# A minibinder for a DUF1284 protein from Methanobrevibacter

The binder covers one face of a helix in this DUF1284 domain-containing protein, along with the loop that follows it and the nearby N-terminus. The surface mixes hydrophobic side chains with charged ones.

Target sequence: MKIKLRGHHLLCLQGFQGYGYNDSFVKNMTYINNLRKSENTTITITNKADDICRCCPNLKNDLCGNEKQNAEIIKMDNEILSKIDNSKEYDALKLFNETKHIFNSKNSVKDICEDCCWHEKCLFYKNLK

The starting binder has 76 residues and three helices: MRNYTEADYALAYRISTRAMARADREDLTVEEGFELEARELARRGIDLDDLEFFNAYFRYANDLRVRMGLIPPDEQ

The predicted pose of the binder on its target:
């Protein structure tokens, strides 16, 4: 399977515990979280709404929230993508293992996750040193 | 609440794996792949609208992949 993902979803999927905006979002994100752990899944990087965003109630006119909120999300995505290999396609298992090694402390995600409204329910953030 | 057994999760894992392989061969979208998987599971009496089963199944699948050495455990 090929999954289209934006930068911050590479981290958010690792912290997902089934909490989300609504049941449709939760079901889709749970399915994608399962796909990324499968042997034959490929990740395509995008700067835009991805396969998780497709079911997000905040997606309007290809924006996540208002223009200011969307711009901050793009900045977060670009910060994350700047620290991984410059490739267009990845093996999902390898990519998520790589991001786990790169983003391995609260200091390493300080400018990304510290102000996230989900950080209290996020296993990824909670498990960082 | 339906009482699911390990045999139910193992069957679902096998069906899901075959559905993902088929979806890959047919170049299905993520949405189409999810619908195919849900349909194949429903044919065996497994309802993905049961969120308790759905989430428990994915935890089972994750643990199985860890035991097989395909993914690392969640804790180091």
């Amino acid at each position: 399977m090929k999954i289209k993902l934006r930068g911050h979803h590479l981290l958010c999927l690792q912290g997902f515990q089934g909490y989300g905006y609504n049941d449709s979002f939760v079901k889709n994100m749970t399915y994608i979280n399962n796909l990324r752990k499968s042997e034959n899944t490929t990740i395509t990087i995008t700067n835009k709404a991805d396969d998780i965003c497709r079911c997000c109630p905040n997606l309007k006119n290809d924006l996540c929230g208002n223009e200011k909120q969307n711009a901050e999300i793009i900045k977060m995505d670009n910060e994350i993508l700047s620290k991984i290999d410059n490739s267009k396609e990845y093996d999902a298992l390898k990519l998520f293992n790589e991001t786990k090694h790169i983003f391995n402390s609260k200091n390493s995600v300080k400018d990304i996750c510290e102000d996230c409204c989900w950080h209290e329910k996020c296993l990824f953030y909670k498990n960082l040193k | 609440m339906r009482n699911y057994t390990e045999a139910d999760y193992a069957l679902a894992y096998r069906i899901s794996t075959r559905a993902m392989a088929r979806a890959d061969r047919e170049d299905l979208t993520v949405e189409e792949g999810f619908e195919l998987e849900a349909r194949e599971l429903a044919r065996r009496g497994i309802d993905l609208d049961d969120l308790e089963f759905f989430n428990a199944y994915f935890r089972y699948a994750n643990d199985l992949r860890v035991r097989m050495g395909l993914i690392p455990p969640d804790e180091q």

Every structure here is a prediction, and every outcome is computed from those structures without any measurement. Each design mutates the binder and is compared with the parent sequence, the best one so far.

## The target helix and its flanks

What happens with E37R, F58Y and L70K together? Computed binding goes down. In the parent, binder E37 lies against target Y31, F58 against target T30 and N34, and L70 against target E39. The mutant has no reliable pose, so the loss cannot be traced to any one mutation.

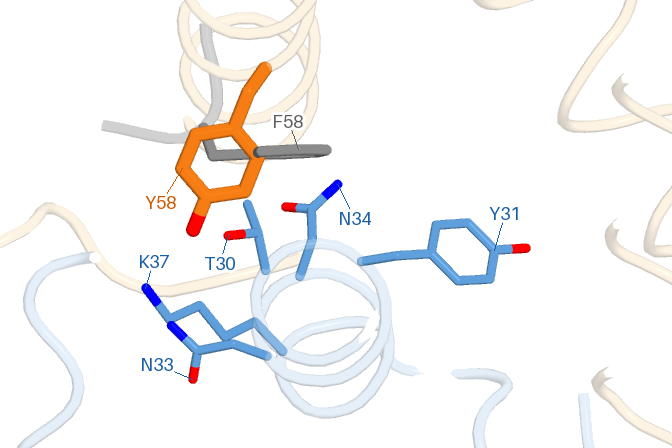
F58Y near target T30, Y31, N34 and K37, with the old side chain gray, the new one orange and target residues blue. Here and below, any dashes link polar atoms that lie close in one sampled model; the text follows the consensus of the predictions, so the two can differ.

How do A23M and E31A fare? The design ranks level with the parent, which stays. On helix 1, methionine touches target M1 just as alanine does. On helix 2, A31 still meets target R54 but gives up the salt bridge, suggesting that this charge pair is dispensable, unless other changes compensate.

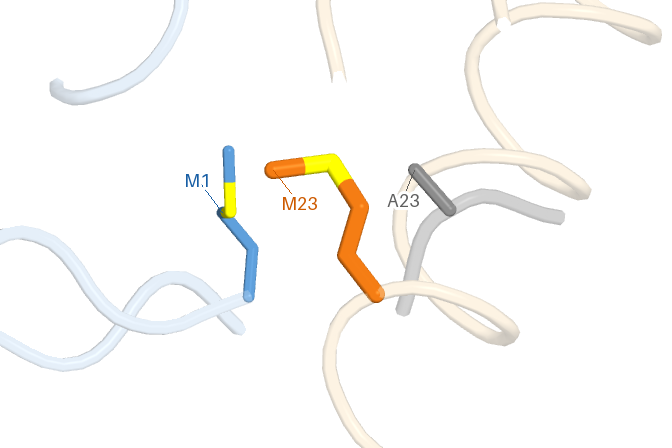
A23M beside target M1.

What does F54M do on helix 3? It brings a large predicted gain and becomes the parent sequence. Phenylalanine rests on target K27 and T30, whereas methionine rests on T30 and Y31. Binder F58 now also reaches target Y31, and binder E37 hydrogen-bonds to it. A flexible hydrophobic chain may let the binder settle around this tyrosine better than a rigid ring does.

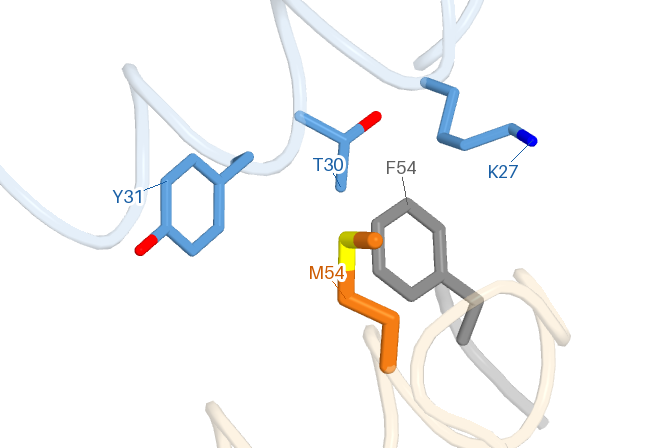
F54M with target K27, T30 and Y31.

And if E31R, N62F and E75L are added? This design scores far below the parent and has no dependable pose. The mutations replace the glutamate paired with target R54, an asparagine grazing target N34 and K37, and a tail glutamate grazing target N97 and K100. Their separate effects are unresolved.

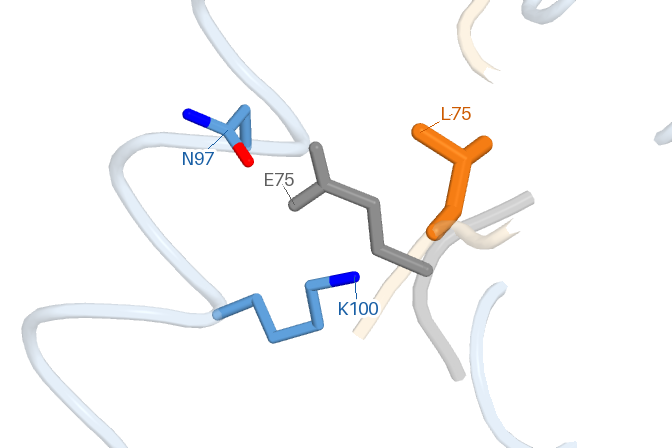
E75L near target N97 and K100, with the mutant laid onto the parent's pose.

What comes of G33H with L48F? Computed binding goes up, and both are carried forward. On helix 2, glycine only skims target M1 and Y31, while histidine packs against M1. In the loop before helix 3, leucine has no lasting contact, while phenylalanine reaches target Y31. Both plausibly fill unused space, though neither can take the credit alone.

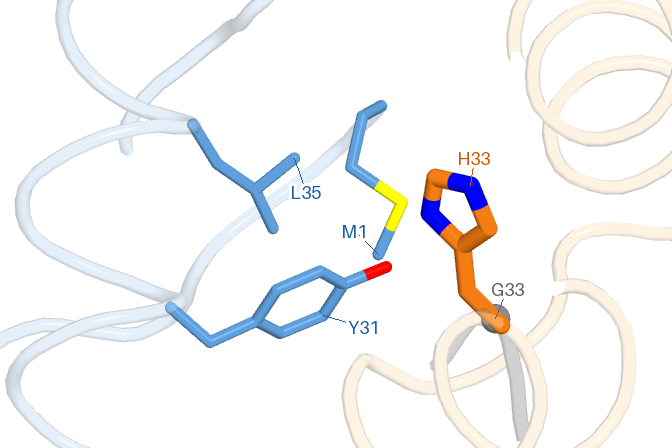
G33H among target M1, Y31 and L35.

## Charged residues at the rim

How does E31R do alone? The predicted loss is large. Binder E31 forms a salt bridge with target R54, and arginine keeps the packing but puts two positive charges close together. Repulsion may contribute, although one comparison cannot establish it as the cause.

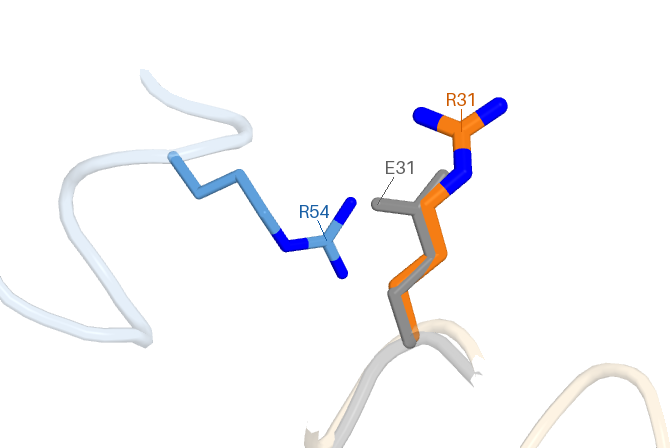
E31R beside target R54.

What about E31R paired with N62F? The design scores about the same as the parent and is not kept. Binder R31 now has no persistent target contact, so it neither pairs with nor crowds R54. On helix 3, F62 lies against target K37, whose hydrocarbon stem can suit an aromatic ring. Either difference might explain why the large loss does not recur.

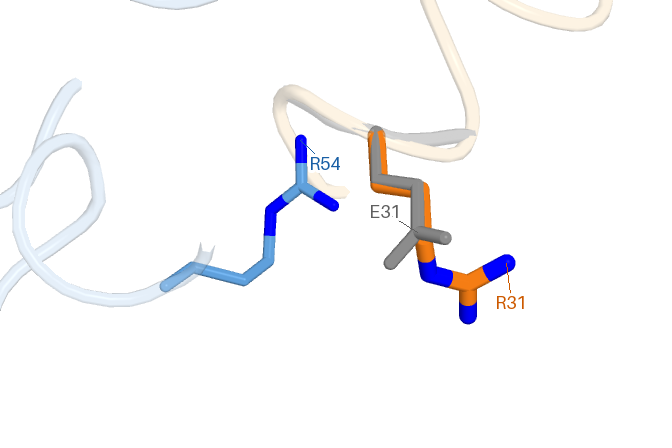
E31R and target R54.

What is the effect of D50N, in the loop before helix 3? It ranks higher and joins the parent sequence. Neither aspartate nor asparagine holds a contact with the target. Neighboring binder D49 gains a backbone hydrogen bond to target K27, while binder M20 leaves target M1 and binder V30 leaves target I3. The benefit may come indirectly from the loop's shape or charge, but the contacts do not settle it.

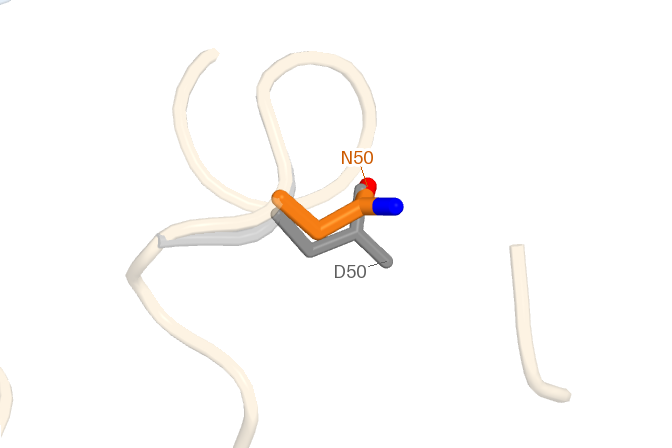
D50N, with no target residue close enough to be drawn.

How does E31R fare on this parent? Computed binding is essentially unchanged, and glutamate stays. The salt bridge again gives way to like charges near target R54, so that repulsion cannot by itself explain the earlier large loss. New packing of binder L51 on target V26 and K27, and of binder V30 on target L35, may offset it.

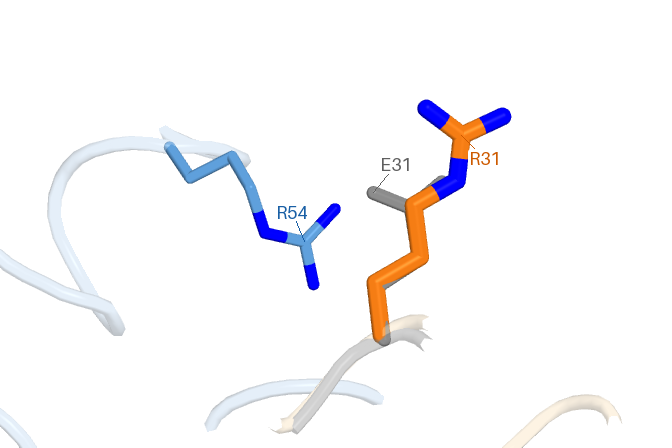
E31R next to target R54.

## The tail and the core

What do E31R and E75L do together? They rank alongside the parent, and neither is kept. Binder R31 again sits near target R54. In the tail, glutamate's glancing contact with target K100 gives way to leucine packing on target K37 and L93, while binder I71 loses L93. The tail may simply be trading one hydrophobic contact for another.

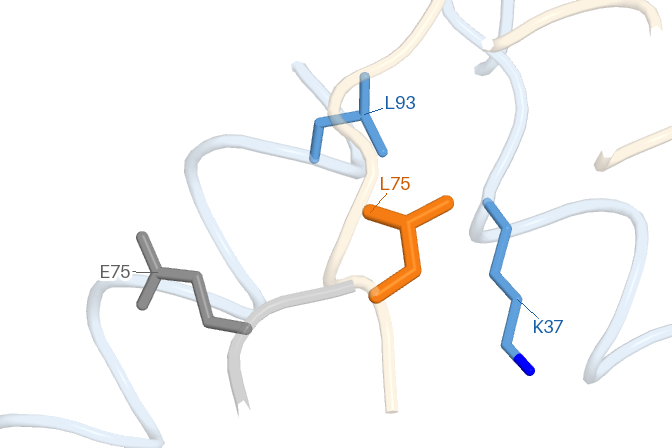
E75L with target K37 and L93, the old binder laid onto the new pose.

What does L70K do by itself? There is no clear predicted change, so leucine remains. Both side chains lie against target E39, and lysine forms no salt bridge despite its opposite charge. This tail position appears to accept either.

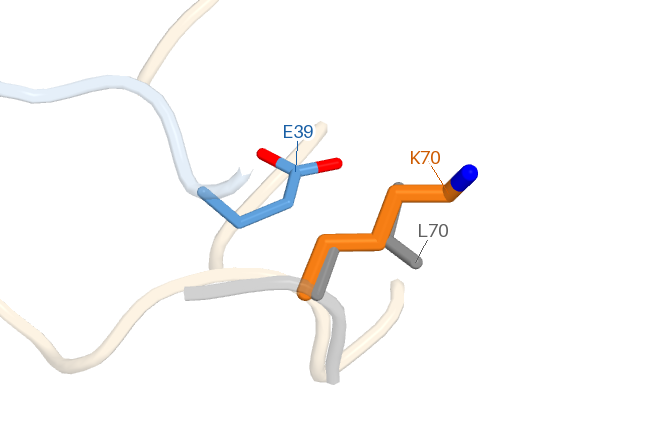
L70K beside target E39.

How does V30M perform on helix 2? It scores below the parent. Valine nestles among target M1, Y31, I32 and D51, and methionine keeps all of these except M1. Elsewhere, binder D49 loses its packing on target K27, and binder I71 loses target L93. The longer chain may fit this pocket less neatly and shift the binder.

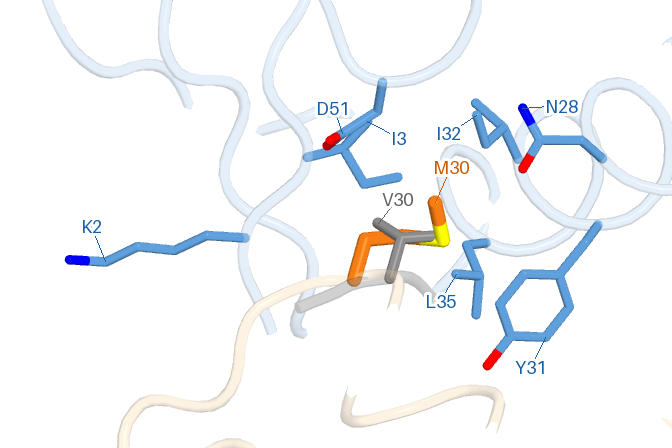
V30M among target residues including Y31, I32, L35 and D51.

What follows from N62F, P73A and E75L together? Computed binding goes up, and all three enter the parent sequence. Binder F62 and L75 replace marginal polar contacts with packing on target K37, and L75 also reaches target L93. Position 73 stays off the target, though removing proline may free the tail. Covering the lysine's stem is a plausible benefit, but no mutation is isolated, and N62F with E75L also appears in an earlier large loss.

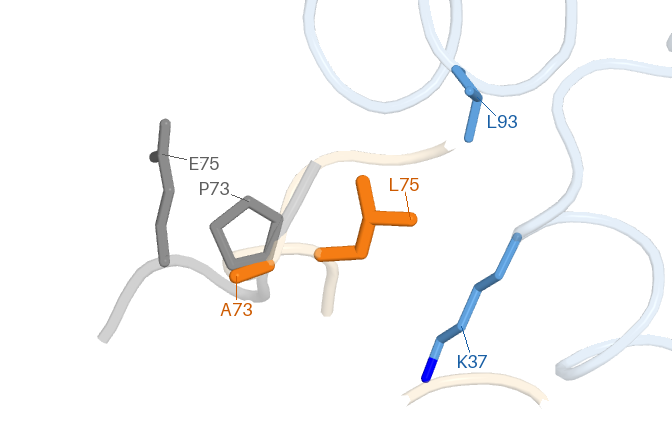
E75L and P73A with target K37 and L93, the old binder laid onto the new pose.

What about V30W? It ranks far lower, with no trustworthy pose. The parent's valine touches target M1, Y31, I32, L35 and D51. Since methionine also loses ground here, the likely reading is a snug pocket with little room for a larger side chain.

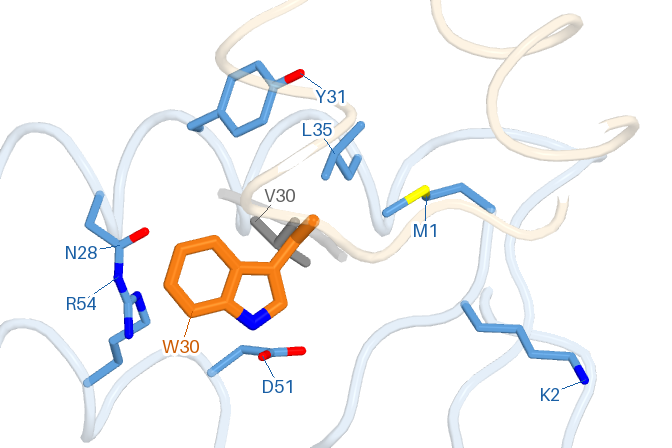
V30W near target M1, Y31, L35 and D51, with the mutant laid onto the parent's pose.

## Along helix 3

How does R65K compare? It scores on a par with the parent, and arginine is retained. Arginine's salt bridge to target E39 is exchanged for a hydrogen bond from lysine to the backbone of target K37. Either positive side chain seems able to find a partner here.

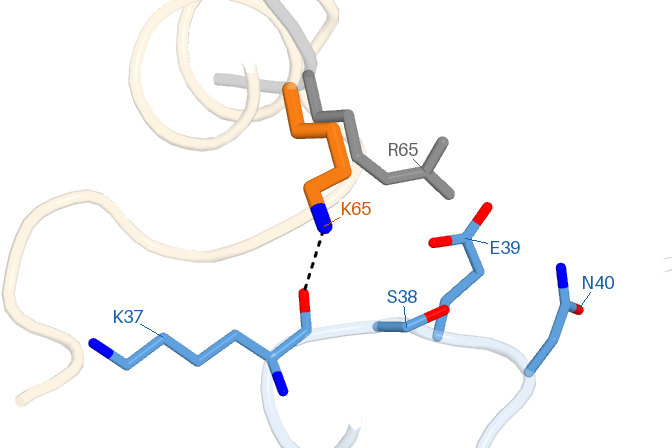
R65K near target K37, S38, E39 and N40.

What does F62P do? Computed binding goes down sharply, and no convincing pose emerges. The mutation removes the ring lying on target K37. Proline also lacks the backbone amide hydrogen that a helix needs, so distortion of helix 3 may matter more than the lost contact.

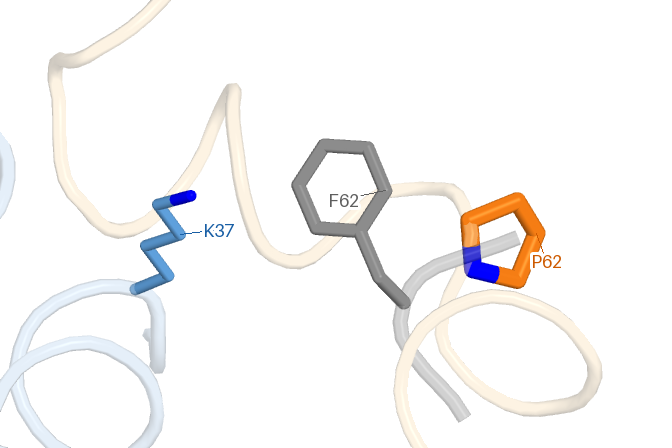
F62P near target K37, with the mutant laid onto the parent's pose.

How do E37W, F48Y and F58N fare together? The result is a large predicted loss. Binder W37 packs on target Y31 in place of glutamate's hydrogen bond, and Y48 loses phenylalanine's contact with that tyrosine. Binder N58 still touches target N34 and hydrogen-bonds to the backbone of target T30, but lets go of Y31, as does binder V30. Disrupted packing around the tyrosine probably matters, though the blame cannot be divided.

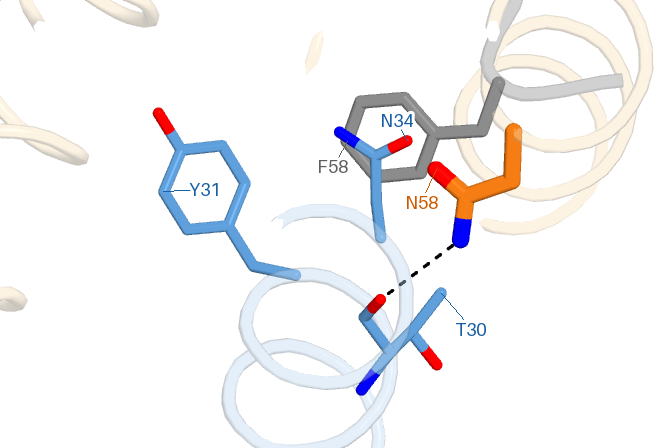
F58N with target T30, Y31 and N34.

## What the target wants

The best design carries G33H, L48F, D50N, F54M, N62F, P73A and E75L. It ranks far higher than the start, with a confidently predicted interface.

Final sequence: MRNYTEADYALAYRISTRAMARADREDLTVEEHFELEARELARRGIDFDNLEFMNAYFRYAFDLRVRMGLIPADLQ

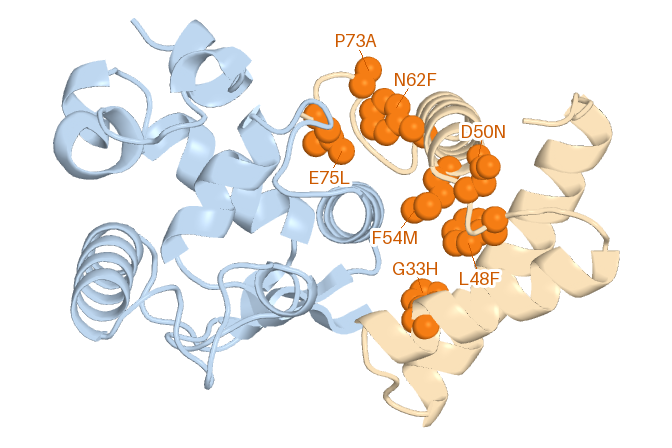
The final complex, with the target pale blue, the binder pale orange and side chains that differ from the start as orange spheres.

The predictions favor enclosing target Y31 with hydrophobic binder residues V30, F34, F48, M54 and F58, plus a hydrogen bond from binder E37. The clearest preferences are flexible methionine over phenylalanine at binder position 54 and compact valine at position 30. Binder H33 against target M1, and binder F62 and L75 against target K37, extend the interface, though each is supported only in combination. Binder position 50 favors asparagine over aspartate without touching the target.

The rim is more forgiving. Binder E31 and R65 pair with target R54 and E39, but computed binding can hold without either salt bridge. The predictions argue against bulk at binder position 30, proline at position 62 and remodeling several neighbors of target Y31 at once. Arginine at binder position 31 is also best avoided, since no design carrying it ranks above its parent.